# Side-chain replacements in a minibinder against GreA

The target is the transcription elongation factor GreA: MSSIPISVEGFKQLEKELDRLKKERPGVIQAIKEAREEGDLSENAGYDAARERQGMLEARIKYIESRMAQFNVIDLDTISGDKVMFGATVKIEDLESGEEKEYTLLGPDEADYAKGSISVQSPVARAMLGKEEGDEIVVDAPRGKIHYEIVSIRFLGTKGQQR

The starting design is a helical minibinder of 78 residues: GKKEEAKKEFTEILEKWKPYLGDFAEFLAYKLFIGVESNYYSGSFDYVADEIDKLFPPEEAEDLKKEIQEVIEKLKKQ

Computed backbone of the complex, before any changes:
Amino acid sequence: MSSIPISVEGFKQLEKELDRLKKERPGVIQAIKEAREEGDLSENAGYDAARERQGMLEARIKYIESRMAQFNVIDLDTISGDKVMFGATVKIEDLESGEEKEYTLLGPDEADYAKGSISVQSPVARAMLGKEEGDEIVVDAPRGKIHYEIVSIRFLGTKGQQR
Amino acid sequence: GKKEEAKKEFTEILEKWKPYLGDFAEFLAYKLFIGVESNYYSGSFDYVADEIDKLFPPEEAEDLKKEIQEVIEKLKKQ
């Protein structure tokens, strides 16, 4: 099925980014034209820089458009439950160190660790999905195994995304 | 040569991490390839590192970034 979860707010932010990128096209095209007209330099560094900017701009646009066709947009204000799932704010405890960590599980196109969220595709998030409070999880990342216990699961909705 | 070896190593790293990155792995590889071809390693790595830091807890992000950085360091020794 269409399988890329994203929150309503995350989708809106990605739409704004796509619009901004498309509006940058004329400026990038103009920069290429201006650099070409300065073609006295053997390497023409200005031209190369402008073409690199164009390449990254178009690659990002293509990537976002491809992702948008696959989004399952989820309203965080409509979800709740006893199990870890998309949109949950989960507190876990490292069973070796006792350190507690708290993450909101969001889509890969919107997650931002600085704002308290991580991708549902991350190793720790994948280990948490479907678990309940008190469950022990093992995170099996390329580097090794880490053991956590799920301390609490909360569904904070859209308000939980504001930091 | 060395540039082609670096691109191959980046591809191998990102394929290993593809279950956690999805299609974004290919976008990151493209950015790293641009850095290799232009000899602008630090800028390309900074971009990729910032994106990785958004997605994962620090301990997971550090694992992936370290693998990428090791390839960059090998390329720079030439």

The site on GreA has two parts. One is a helical face, where nonpolar G55, M56 and A59 and aromatic Y63 lie among charged residues such as E52, R60 and R67. The other is largely made of loops and includes P108, D112, Y113, P123, P142 and R143. In the starting design, binder helix 2 lies against the helical face, while helix 1 and the stretch from the end of helix 3 into helix 4 meet the second region.

All structures and outcomes here come from computation, and none from an experiment. Each mutant is built on, and compared with, the baseline, meaning the best design up to that point.

## Mutant 1: S38A

S38A, in binder helix 2, is predicted to diminish binding. Serine only grazes target E52, and alanine does the same. The replacement removes a hydroxyl next to a charged side chain, which could be unfavorable, but the contacts offer no clear explanation. The starting design remains the baseline.

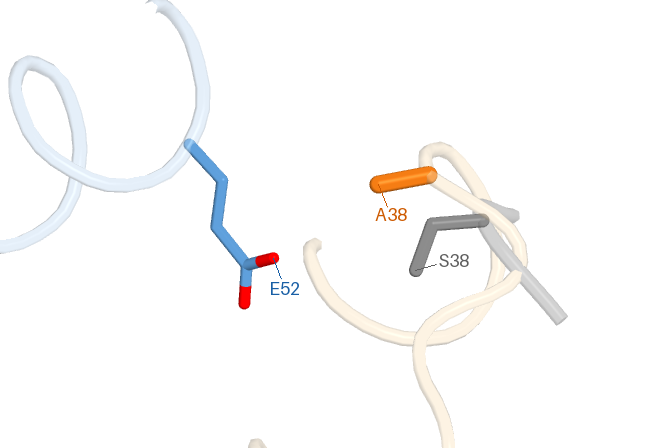
S38A beside target E52, with the old side chain in gray, the new one in orange and the target in blue. In every panel, a dashed line is a polar contact in that particular model; only those that persist from model to model count as bonds in the text.

## Mutant 2: E60D

The helix 4 replacement E60D is predicted to diminish binding sharply. Binder E60 rests against target P123 and V124 and forms a hydrogen bond with the V124 backbone. With aspartate, the binder can no longer be placed reliably on the target.

Aspartate keeps the charge but is one methylene shorter, so a reasonable inference is that it cannot reach the backbone in this arrangement. Even a conservative replacement can be costly when an interaction depends on geometry. E60 stays.

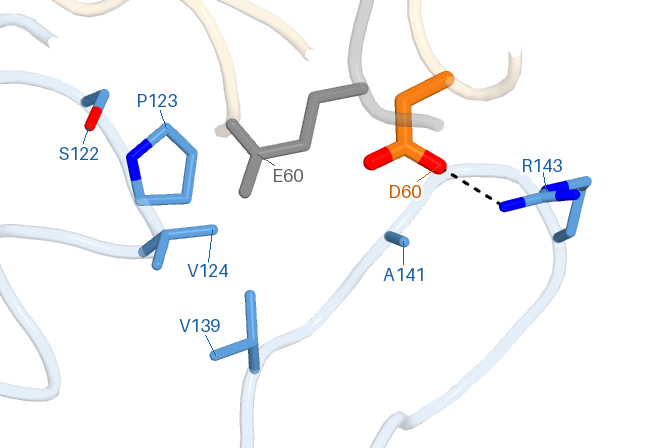
E60D with target S122, P123, V124, V139, A141 and R143.

## Mutant 3: K31R/L55F/F56S

Together, K31R/L55F/F56S are predicted to diminish binding greatly. In the baseline, K31 of binder helix 2 lies against target M56. Binder L55, at the end of helix 3, contacts target P108 and S119 and shares a backbone hydrogen bond with the latter. In the following loop, binder F56 covers target S122 and P123.

The mutant has no dependable modelled position, so its new contacts cannot be read. Crowding at 55 and loss of the ring at 56 are both possible causes, but no single replacement can be blamed. All three are discarded.

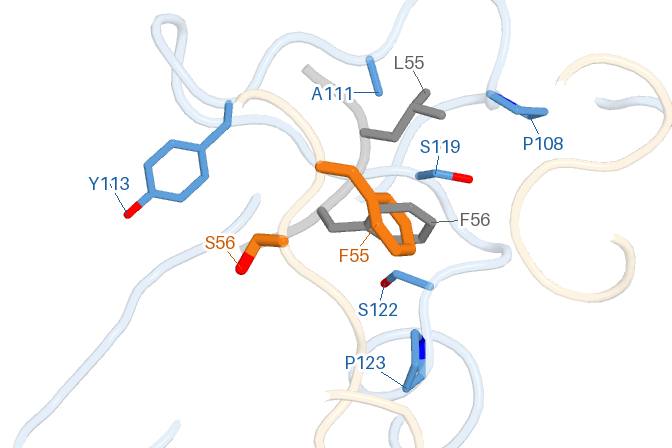
L55F and F56S, overlaid on the earlier design's pose, near target P108, Y113, S119, S122 and P123.

## Mutant 4: W17Y/F27E/I34K

W17Y/F27E/I34K is also predicted to diminish binding by a large margin. Binder W17, in helix 1, normally touches target P142. On binder helix 2, F27 spans target M56, A59, R60 and Y63, and I34 leans on target M56.

Again the placement of the mutant is uncertain. Putting two charged groups against a mostly nonpolar patch plausibly costs them their hydration with little in return, although that effect cannot be separated from the smaller ring at 17. The baseline is unchanged.

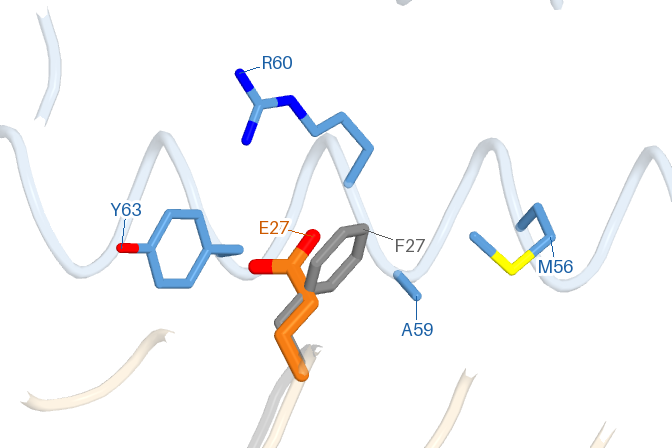
F27E, overlaid on the earlier design's pose, with target M56, A59, R60 and Y63.

## Mutant 5: Y40S

Y40S, in the loop between binder helices 2 and 3, is predicted to boost binding. Neither tyrosine nor serine keeps a consistent contact with GreA, though elsewhere binder E59 gains a hydrogen bond to target Y148. A small polar residue may let the loop settle more easily, but the local contacts do not account for the gain. Y40S enters the baseline.

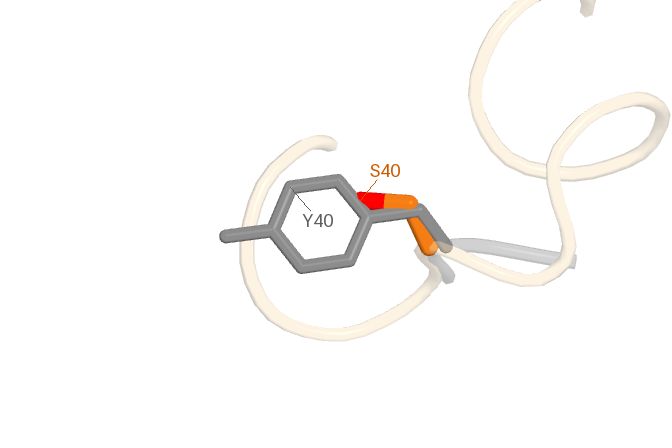
Y40S, with no target residue near enough to be drawn.

## Mutant 6: Y30I

On the new baseline, Y30I is predicted to diminish binding. The tyrosine, in binder helix 2, lies across target M56 and A59, whereas isoleucine only brushes A59. The shorter, branched side chain seems unable to cover the surface that the ring covers. Binder I34 picks up target G55 and binder S40 gains a hydrogen bond to target E52, but these evidently do not compensate. Y30 is kept.

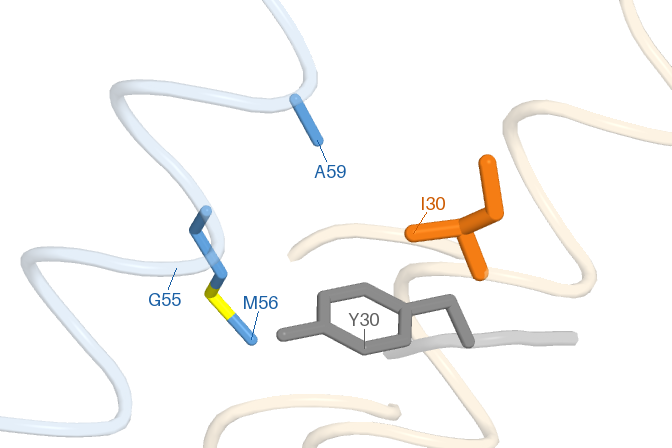
Y30I opposite target G55, M56 and A59.

## Mutant 7: F56M

The loop replacement F56M is predicted to diminish binding. Phenylalanine sits on target S122 and P123, while methionine leaves them and makes only a glancing contact with target Y113.

The binder as a whole also moves. Its S40 gains a hydrogen bond to target E52 and its P57 meets target Y113, but its P19 and Y20 lose target R126, and its Y30 loses target M56. The rigid ring may help hold this particular baseline in place in a way that a flexible chain does not. The mutant is set aside.

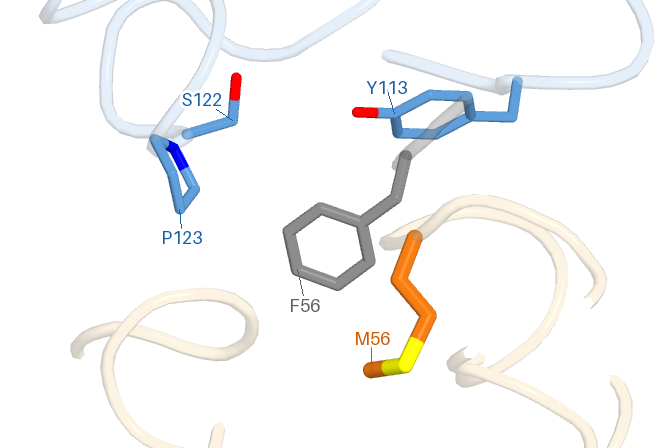
F56M with target Y113, S122 and P123.

## Mutant 8: W17Y/Y30K/E60Y

The combination W17Y/Y30K/E60Y is predicted to diminish binding severely. Binder position 17 gives up target P142, position 30 gives up target M56 and A59, and neither finds a lasting new partner. Binder Y60 lies against target A141 and P142, in place of the glutamate's contacts with P123 and V124.

In the repositioned complex, binder F27 loses target M56 and A59. Binder K31 gains a hydrogen bond to the target M56 backbone but comes close to target R60, another positive charge. Lost nonpolar contact and repulsion may both contribute, and the share of each replacement is unknown. None is carried forward.

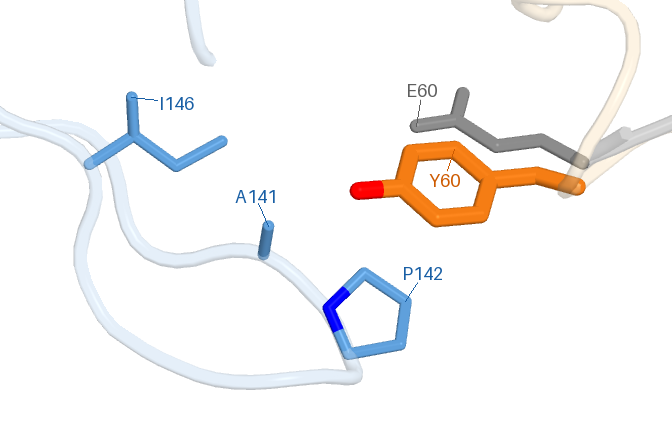
E60Y near target A141, P142 and I146, with the old binder overlaid on the new pose.

## Mutant 9: K31I

K31I, in binder helix 2, is predicted to boost binding greatly. Both lysine and isoleucine contact target M56, so the partner stays the same while the chemistry changes. Isoleucine offers methionine a wholly nonpolar surface and removes a positive charge from the vicinity of target R60, which probably makes it the better match.

Nearby, binder I34 gains target G55, binder S38 settles against target E52, and binder S40 forms a hydrogen bond with that same glutamate. Binder F27 and Y30 lose contact with target M56, and the bond from binder E59 to target Y148 disappears. The baseline now carries K31I/Y40S.

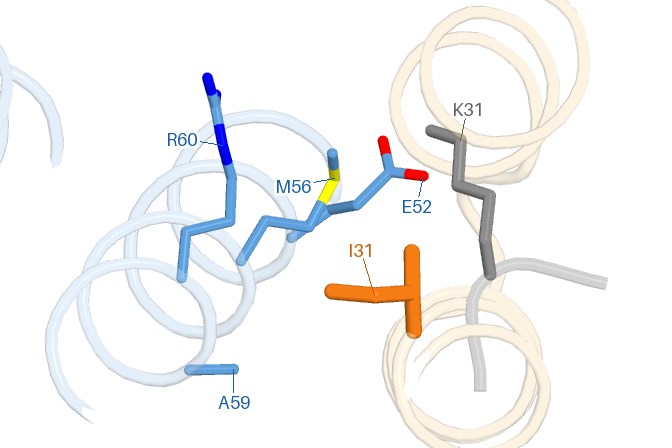
K31I among target E52, M56, A59 and R60.

## Mutant 10: F24Q/S38A/F56M

As a group, F24Q/S38A/F56M are predicted to boost binding. Near the start of binder helix 2, F24 rests on target Y63, whereas Q24 forms a hydrogen bond with the backbone of target P108. Binder A38 keeps the serine's contact with target E52 and adds R51. Binder F56 only skims target Y113 in this baseline, as does the methionine replacing it. Elsewhere, binder D23 gains contact with target R67, and binder E60 forms a salt bridge with target R143.

S38A and F56M are each unfavorable alone on earlier baselines, but their surroundings have changed: the ring at 56, for example, has already left target S122 and P123. Crediting F24Q is therefore tempting but unjustified, since no mutant isolates it. All three join the baseline.

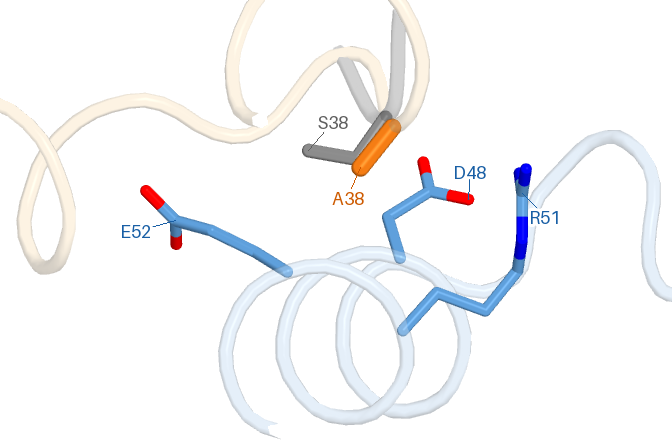
S38A with target D48, R51 and E52.

## Mutant 11: K54N

K54N, in binder helix 3, is predicted to leave binding about the same. Either residue touches target D112 and forms a backbone-to-backbone hydrogen bond with target Y113. Such a bond needs no particular side chain, which may explain the tolerance. Binder S44 gains a contact with target E52 to no evident benefit, and the baseline keeps K54.

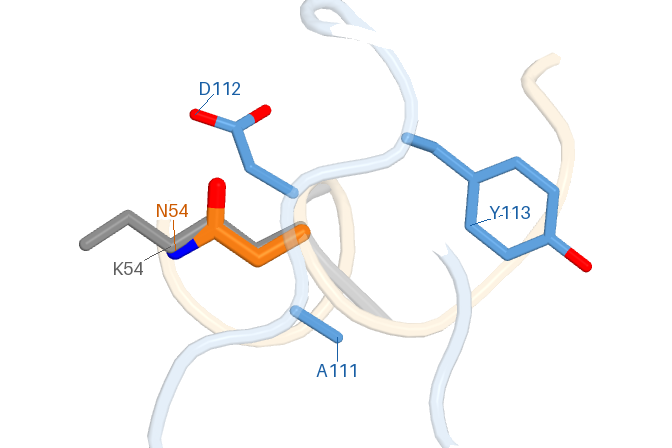
K54N beside target A111, D112 and Y113.

## Mutant 12: D23Q/Y41H/P57F

With D23Q/Y41H/P57F, predicted binding hardly changes. Binder position 23, in helix 2, exchanges a salt bridge to target R67 for a hydrogen bond. Position 41, in helix 3, stays at the fringe of target E52. In the binder loop, F57 retains the proline's contact with target Y113 and extends to Y103 and V124.

The salt bridge between binder E60 and target R143 is also lost. Added nonpolar contact may offset weaker charge pairing, or each change may simply matter little. The baseline stands.

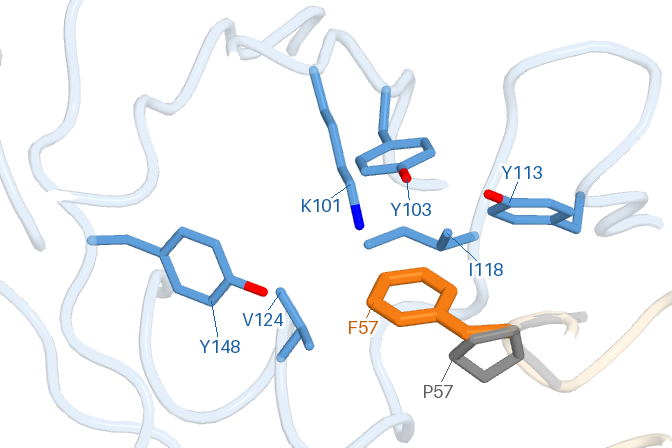
P57F surrounded by target K101, Y103, Y113, I118, V124 and Y148.

## Mutant 13: L55I

L55I is predicted neither to boost nor to diminish binding appreciably. By now this leucine at the end of binder helix 3 has only faint contact with target P108 and Y113, and isoleucine has faint contact with Y113 alone. Moving the branch point of so marginal a side chain appears to matter little. L55 remains.

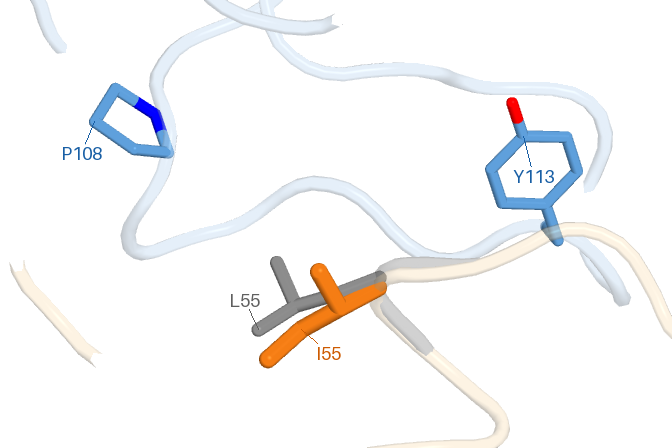
L55I near target P108 and Y113.

## Mutant 14: F27Y

Predicted binding holds steady with F27Y in binder helix 2. The ring keeps target R60 and Y63 but loses A59. Binder Y47 switches from lying against target R60 to hydrogen bonding with it, binder S44 gains contact with target E52, and binder E60 loses its salt bridge to target R143. The site seems to accept a hydroxyl on the ring without rewarding it, and F27 is retained.

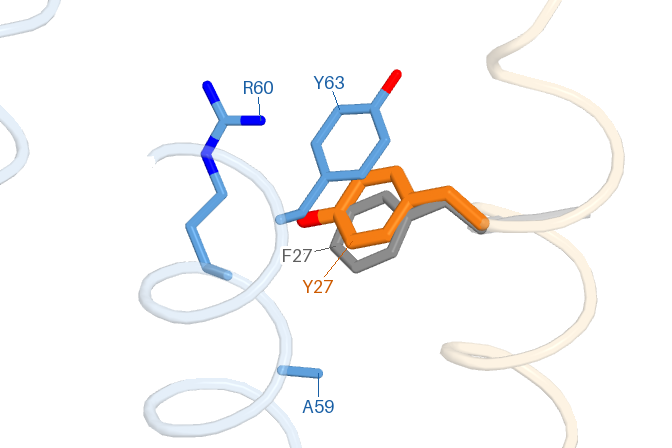
F27Y against target A59, R60 and Y63.

## Mutant 15: E60F

E60F, in binder helix 4, is predicted to have little net effect on binding. The glutamate's salt bridge to target R143 gives way to nonpolar contact with target A141 and P142, and binder E59 loses its own bridge to R143. One kind of interaction apparently substitutes for the other.

The contrast with E60D may reflect both chemistry and context. Aspartate offers no comparable nonpolar surface, and it is tested on a baseline where binder E60 bonds to the target backbone. E60F is not adopted.

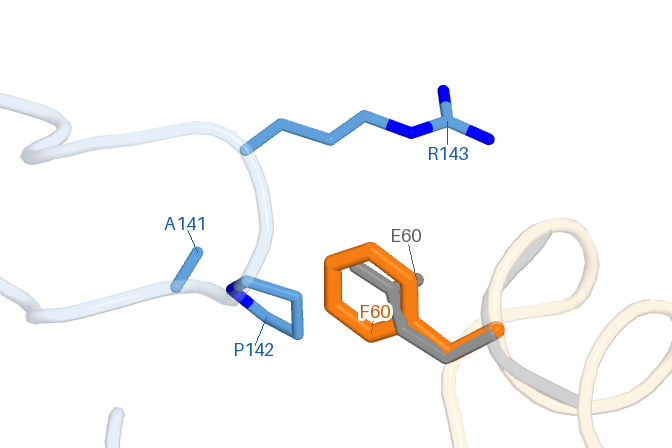
E60F with target A141, P142 and R143.

## The resulting design: F24Q/K31I/S38A/Y40S/F56M

The best design overall is mutant 10, which is predicted to bind far better than the starting design and has a confidently modelled interface.

Its sequence is: GKKEEAKKEFTEILEKWKPYLGDQAEFLAYILFIGVEANSYSGSFDYVADEIDKLMPPEEAEDLKKEIQEVIEKLKKQ

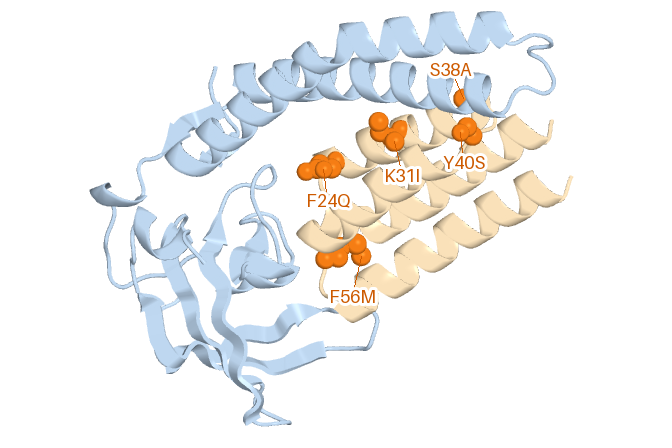
The whole final complex, with GreA in pale blue, the binder in pale orange and the side chains that differ from the start as orange spheres.

## What GreA wants from a binder

The predictions favor a nonpolar stripe on binder helix 2, facing target G55, M56, A59 and Y63. The clearest preference is for isoleucine over lysine at 31. Beside it, phenylalanine or tyrosine serves at 27, tyrosine does better than isoleucine at 30, and I34 extends the stripe. Mutants that add charge at 27, 30 or 34 fare very poorly, although each carries other replacements too.

Around this stripe, the favored design uses small or polar side chains. Binder A38, S40 and S44 gather at target E52, binder D23 pairs with target R67, and binder Q24 reaches the backbone of target P108. In the second region, the rings of binder W17 and Y20 meet target P142, while the acidic E59, E60 and D63 of helix 4 pair with target R143.

Binder positions 54 and 55 tolerate the modest single replacements tried, and extra aromatic contact at 57 or 60 brings no net predicted gain in these mutants. The predictions argue against shortening binder E60 while it bonds to the target backbone, and against removing the ring at 56 while it covers target S122 and P123. Both positions appear more permissive once those contacts are gone, so each replacement is best judged against the contacts of the current baseline.